# A nanobody against a bacterial HTH hxlR-type domain-containing protein

Target sequence: MHTFKGKEYPCCTSLTMGVIGGKWKTVIIYHLIEGPLRYSELRKQMPSVTERTLSLQLKTLESDGIIDRKVYTTKPPLKVEYMLTDLGKSLIPLINAIADWGRKADEV

Starting nanobody sequence: DVQLQASGGGSVQAGGSLRLSCVASQNIDSFALLGWYRQVPGSQRERVALIKLGEIQYAGSVEGRFTISRDNAKNSIYLQMNNLKPEDSAVYYCRAQDVDDYWGQGTQVTVSS

Predicted starting complex, target first:
């Protein structure tokens, strides 16, 4: 059994899929590769996702330690950005491999 | 540690062409992001052309005029710049990123009217 952030997984691959699986988590990571983005900028890059879904995905990624949320101001209007942690950056080569497989599969 | 060496800049009249090259000190085949940015003094560095997770993206101002490419055997990234405009004058920087983020030293492009 493998434990990550208080959750148990039967194997290493199931742990990884628990962290990055689903429709939107890898898309969020994709948009954060170049650097930090504000919530409104992520919304513009992902117009088909609802606000509730995006917020939930961001909270999950933050809870898993994949992204950070940084508040730059102490008074409204707040400037808030999301960025990859060091752990989140360690996923980039894996996500690149997944995308590469997908491109090859699409060409078939 | 990866070192990037950018070259191919120079002066050209409007409508001309230049080809930028960026040579990496080691293999960059599996890097998630490869590309070119540019900067005019006093402004932020801006995206020009990227290969990001295998997908090519261009800034709107250069689409149709610039072409990014790579040669994995030579650890190199290229930017073919056609129909150059004075607005394209800048220092051009190459970037390569996987876990770590690497930048070239820049190469100056100057386009005169």
């Amino acid at each position: 059994m493998h434990t990550f952030k208080g959750k148990e997984y039967p194997c290493c691959t199931s742990l990884t899929m628990g962290v990055i699986g689903g429709k939107w988590k890898t898309v969020i990571i994709y948009h954060l590769i170049e650097g930090p983005l504000r919530y409104s900028e992520l919304r513009k890059q992902m117009p088909s996702v609802t606000e509730r879904t995006l917020s939930l995905q961001l909270k999950t990624l933050e809870s898993d330690g994949i992204i950070d949320r940084k508040v730059y101001t102490t008074k409204p209007p707040l400037k808030v950005e999301y960025m990859l942690t060091d752990l989140g950056k360690s996923l980039i080569p894996l996500i690149n491999a997944i995308a590469d497989w997908g491109r090859k599969a699409d060409e078939v | 540690d990866v070192q990037l060496q950018a070259s191919g800049g120079g002066s050209v009249q409007a409508g001309g062409s230049l080809r930028l090259s960026c040579v990496a000190s080691q293999n960059i085949d599996s890097f998630a992001l490869l590309g070119w940015y540019r900067q005019v003094p006093g402004s932020q560095r801006e995206r020009v052309a990227l290969i990001k997770l295998g997908e090519i993206q261009y800034a709107g101002s250069v689409e149709g005029r610039f072409t990014i490419s790579r040669d994995n055997a030579k650890n190199s990234i290229y930017l073919q710049m056609n129909n150059l405009k004075p607005e394209d004058s800048a220092v051009y920087y190459c970037r390569a990123q996987d876990v770590d983020d690497y930048w070239g030293q820049g190469t100056q492009v100057t386009v005169s009217s």

The site comprised the target's helical residues Y30, H31 and I33, the loop residue E34, and a helical stretch from K89 to R103. All three of the nanobody's binding loops (CDRs) reached it, as did part of its framework. Numbering runs sequentially along each chain, not by an antibody scheme.

Every structure and outcome here was a computational prediction, and none came from an assay. Each step made one or two replacements in the running best, initially the starting nanobody, and was compared with it.

## CDR1, CDR2 and the target's helices

The first step, S30Q/L53I, came down to far poorer predicted binding. Binder S30 in CDR1 had hydrogen-bonded through its backbone to target N96. L53 in CDR2 had rested against target Y30, I33 and N96, with a backbone hydrogen bond to R103. The variant could not be placed reliably. Isoleucine branches closer to the backbone than leucine and may have fitted badly, but either replacement could have been responsible.

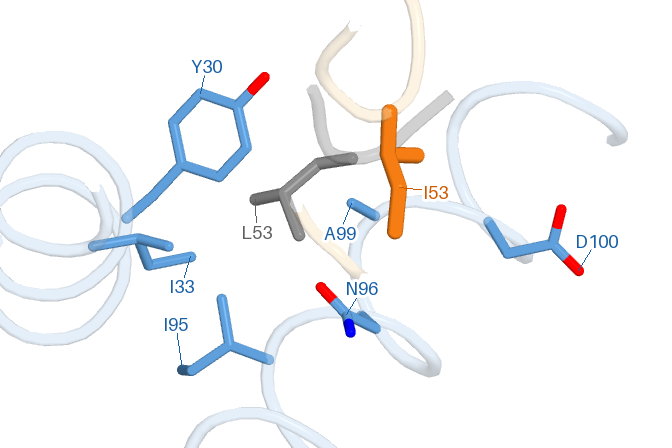
L53I is shown near target Y30, I33 and N96, with the old side chain gray, the new one orange and target residues blue. Each close-up shows one of several predicted models, with close polar atoms joined by dashes; some don't hold up in repeat predictions, and the text doesn't count them.

The model said A32T/L33N greatly weakened the interface. In CDR1, A32 had sat against target N96, and L33 against target I33 and E34. No dependable pose remained. Threonine adds bulk and asparagine replaces a hydrophobic surface with an amide, so either might have spoiled the fit.

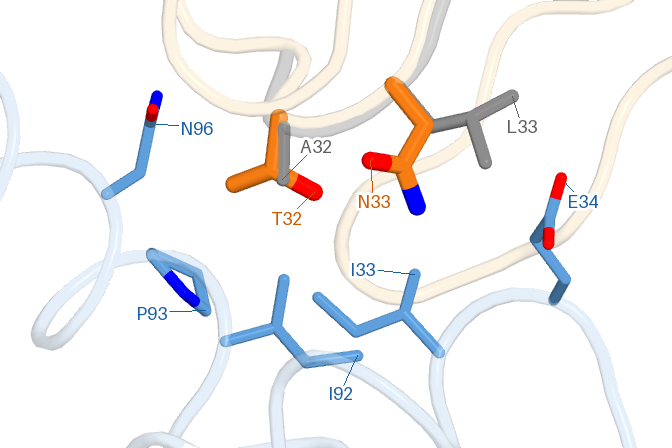
A32T/L33N is overlaid on the earlier pose near target I33, E34 and N96.

With F31N/D98E introduced, binding was expected to weaken sharply. Binder F31 in CDR1 had only grazed target N96, and D98 in CDR3 had only grazed I92. Such slight contacts did not explain why the variant lacked a convincing pose.

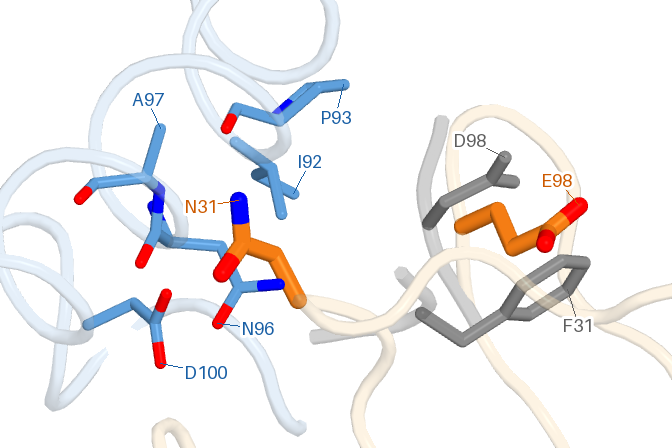
F31N/D98E is overlaid on the earlier pose near target I92, P93 and N96.

For S30E/K52N, the bottom line was much poorer predicted binding, with no reliable placement. S30 had offered its backbone to target N96, while K52 in CDR2 had lain against target Y30 and formed a salt bridge with E34. Short, neutral asparagine cannot supply that bridge, a plausible cost, though the added glutamate may also have mattered.

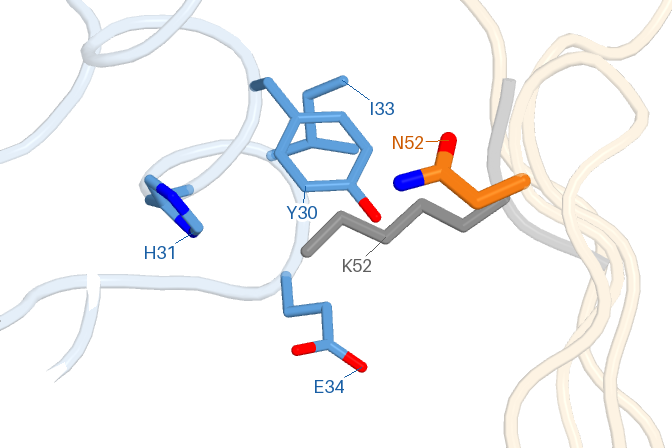
K52N is overlaid on the earlier pose near target Y30, I33 and E34.

According to the model, L53Q alone severely weakened the interface. Leucine's contacts with target Y30, I33 and N96 gave way to an uncertain pose. This isolated position 53 and suggested that a polar amide was ill suited to the space beside the target's aromatic ring and isoleucine.

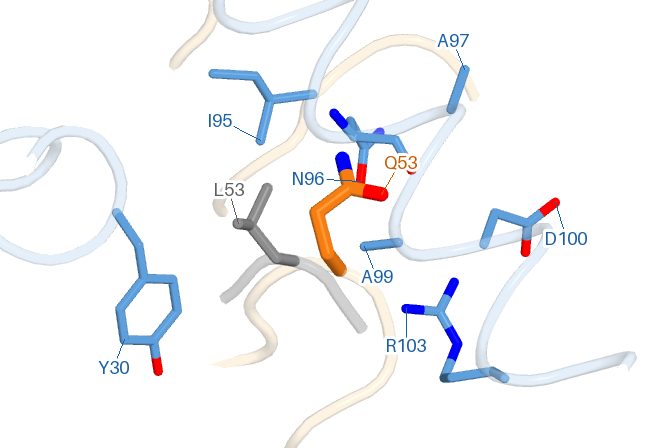
L53Q is overlaid on the earlier pose near target Y30, I95 and N96.

## CDR3 and the neighboring loops

Once F31M was introduced, binding was predicted to stay about the same. Methionine brushed target N96 just as phenylalanine had, suggesting that the aromatic ring was dispensable. The starting nanobody remained the running best.

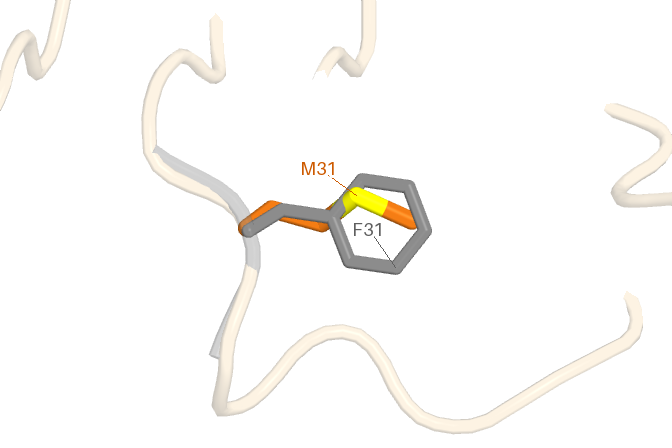
F31M is shown with no target residue close enough to be drawn.

The verdict on L53I/D98G was far poorer predicted binding. Binder L53 had nestled among target Y30, I33 and N96, and D98 had skimmed I92, but the variant had no trustworthy pose. Both variants carrying isoleucine at 53 had now fared badly. That cast suspicion on it without isolating it, since glycine could also have loosened CDR3.

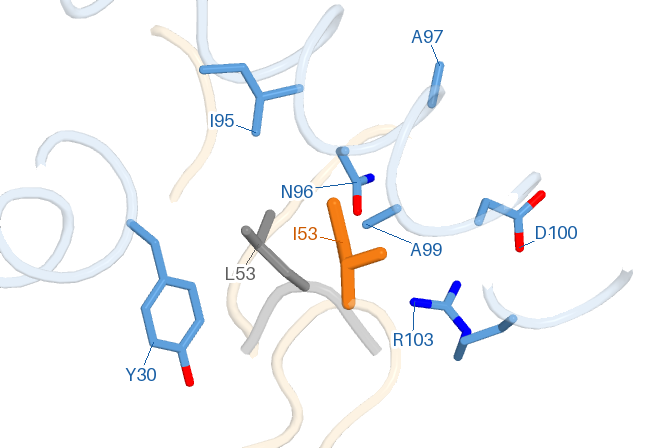
L53I is overlaid on the earlier pose near target Y30, N96 and R103.

The model indicated that Q97Y greatly weakened the interface. Binder Q97 in CDR3 had hydrogen-bonded to the backbone of target I33, whereas the tyrosine variant could not be positioned with confidence. A large, rigid ring may have been too much for this space.

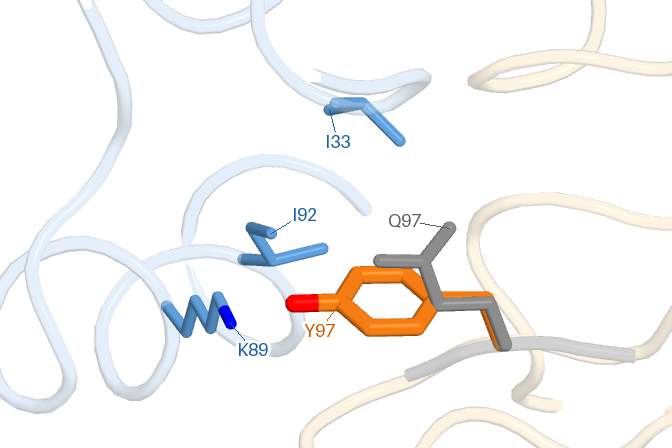
Q97Y is shown near target I33, K89 and I92.

With L33F/K52R in place, binding was expected to fall steeply, and the pose became unreliable. Binder L33 had leaned on target I33 and E34, and K52 had paired with E34. Arginine kept the positive charge, but both new side chains were bulkier, so crowding by either was a possible cause.

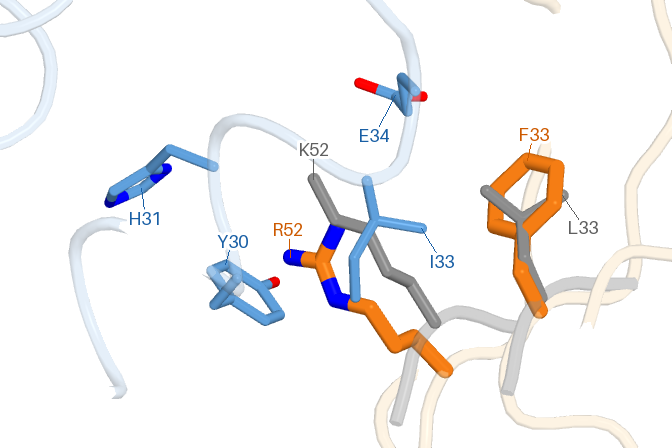
L33F/K52R is overlaid on the earlier pose near target Y30, I33 and E34.

The net result of S30G/D98N was essentially unchanged predicted binding. Glycine kept the hydrogen bond to target N96, which used the backbone and needed no side chain. Binder N98 settled against target P93, where aspartate had merely skimmed I92. The pair was not carried forward.

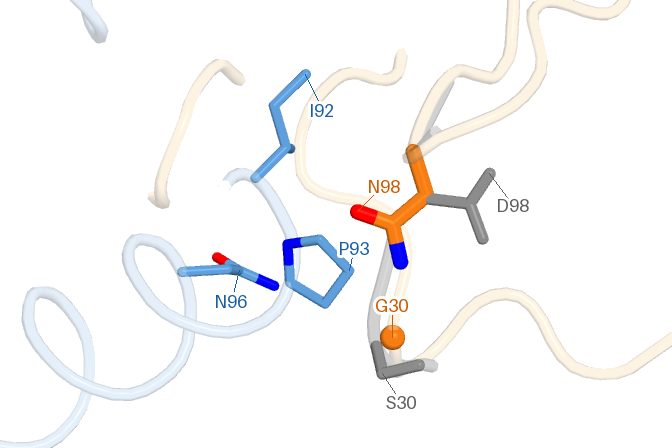
S30G/D98N is shown near target I92, P93 and N96.

## The flanks beside target Y30 and I33

The model said Q57L strengthened the interface. Binder Q57 in CDR2 had hydrogen-bonded to target Y30, while leucine made only glancing contact, so the contacts did not explain the gain. An exposed hydrogen bond competes with water and may have been worth little. This variant became the running best.

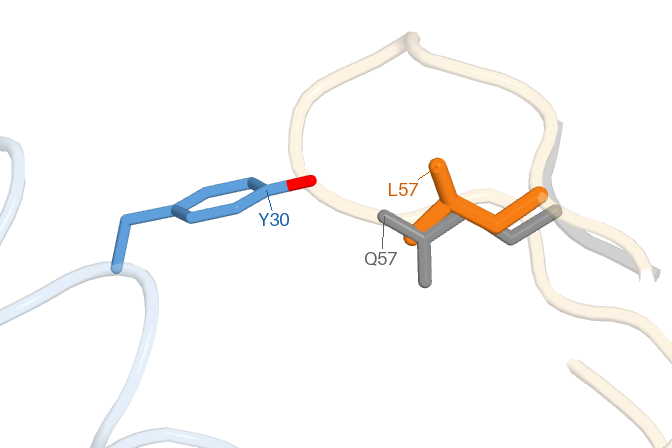
Q57L is shown beside target Y30.

When F31M/Q97L was added, binding was predicted to improve. Binder M31 still only brushed target N96, but L97 traded glutamine's hydrogen bond for packing against target I33 and I92. Because F31M alone had made little difference earlier, Q97L was the likelier source of the gain. Leucine apparently suited the two isoleucines in a way that the larger tyrosine had not. Both replacements joined the running best.

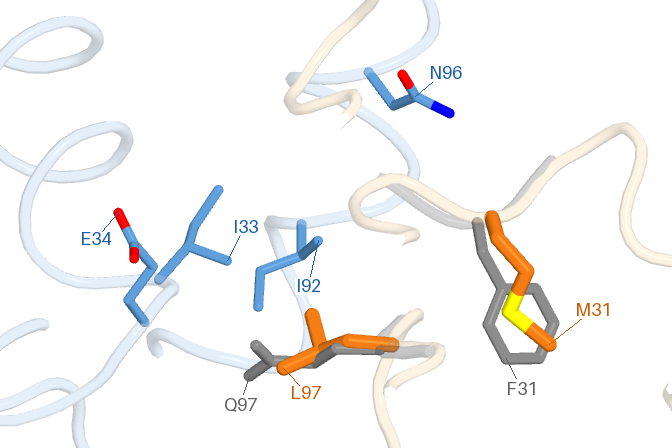
F31M/Q97L is shown near target I33, I92 and N96.

## Around target E34 and Y30

L50N/R95G came down to far poorer predicted binding, without a credible pose. Binder L50 in CDR2 and R95 in CDR3 had both pressed against target E34, and R95 had also hydrogen-bonded to its backbone. Glycine removed that side chain entirely while asparagine made position 50 polar, and their effects could not be separated.

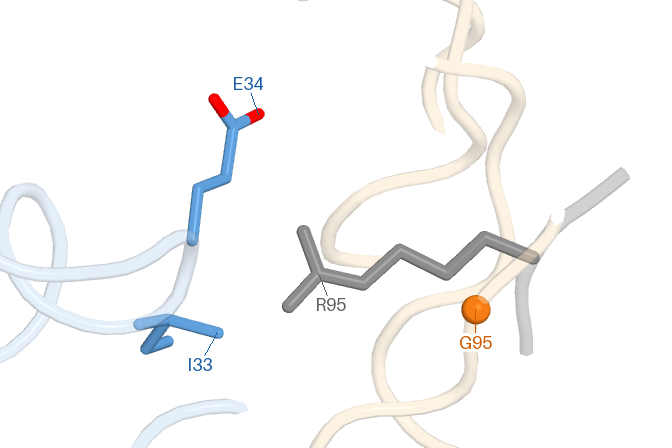
R95G is shown near target I33 and E34.

By the model's account, L57Q/D98T weakened the interface. Binder Q57 regained its hydrogen bond to target Y30, and T98 grazed I92 as aspartate had. The result agreed with the earlier preference for leucine at 57, although threonine may have contributed. The running best stood.

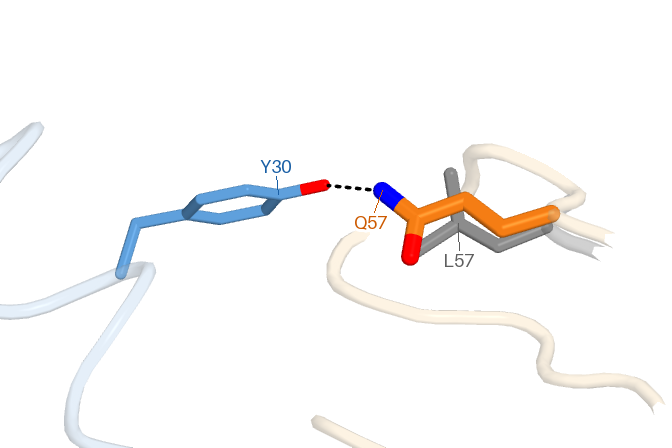
L57Q is shown beside target Y30.

With L50V/L53M introduced, binding was expected to improve. The smaller binder V50 retained only slight contact with target E34. M53 kept leucine's contacts with target Y30, I33 and N96, reached I95 as well, and restored a backbone hydrogen bond to R103 that the running best had lacked. Binder K52 also gained contact with target I33. Flexible, nonpolar methionine plausibly filled the space better, but neither replacement was tested alone. Both were carried forward.

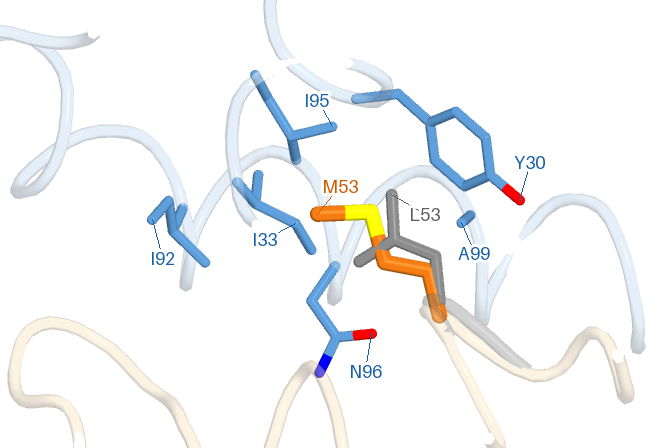
L53M is shown among target Y30, I33, I95 and N96.

The bottom line on K52F was much poorer predicted binding. Lysine had packed against target Y30, I33 and E34, hydrogen-bonded to the Y30 backbone and formed the E34 salt bridge. Phenylalanine can make neither polar interaction, and no reliable pose emerged. Together with the asparagine and arginine variants, this suggested that both lysine's charge and its slender shape mattered.

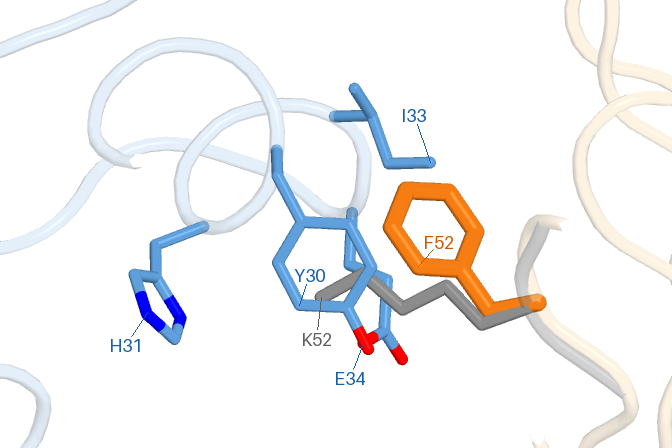
K52F is overlaid on the earlier pose near target Y30, I33 and E34.

## What this target wants from a binder

The overall best carried F31M/L50V/L53M/Q57L/Q97L. Its predicted binding was far better than the starting nanobody's, and its interface was modelled with confidence.

Final nanobody sequence: DVQLQASGGGSVQAGGSLRLSCVASQNIDSMALLGWYRQVPGSQRERVAVIKMGEILYAGSVEGRFTISRDNAKNSIYLQMNNLKPEDSAVYYCRALDVDDYWGQGTQVTVSS

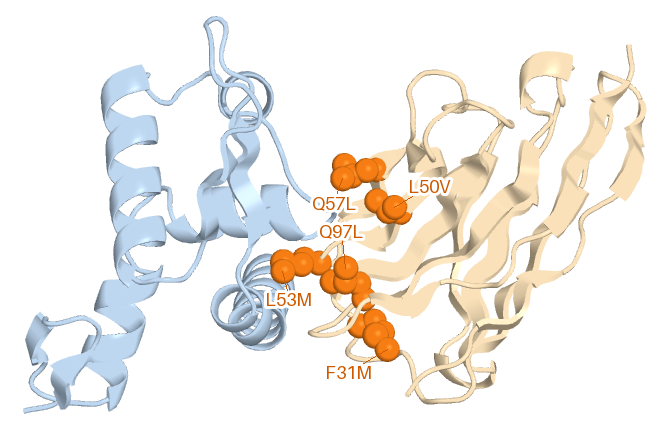
The whole final complex is shown with the target pale blue, the binder pale orange and the side chains that differ from the start as orange spheres.

The predictions favored surrounding target E34 with positive and hydrogen-bonding partners. In the final design, binder K52 and framework R47 formed salt bridges with it, framework Y37 hydrogen-bonded to it, and R95 bound its backbone. Of these, only lysine 52 was tested in isolation.

Nearby, they favored nonpolar side chains without rings: methionine at binder 53 against target Y30, I33 and I95, and leucine at 97 against target I33 and I92. Binder A32, L33 and V99 completed the packing, and the backbone at 30 held target N96. Leucine was preferred to glutamine at 57 despite making little contact.

The clearest things to avoid, by these predictions, were glutamine at 53, tyrosine at 97 and phenylalanine at 52. Isoleucine at 53, changes at 32 or 33, and loss of R95 were suspect, but appeared only in pairs. Even the peripheral positions 30, 31 and 98 tolerated only some of the changes tried, so light contact was no guarantee of freedom.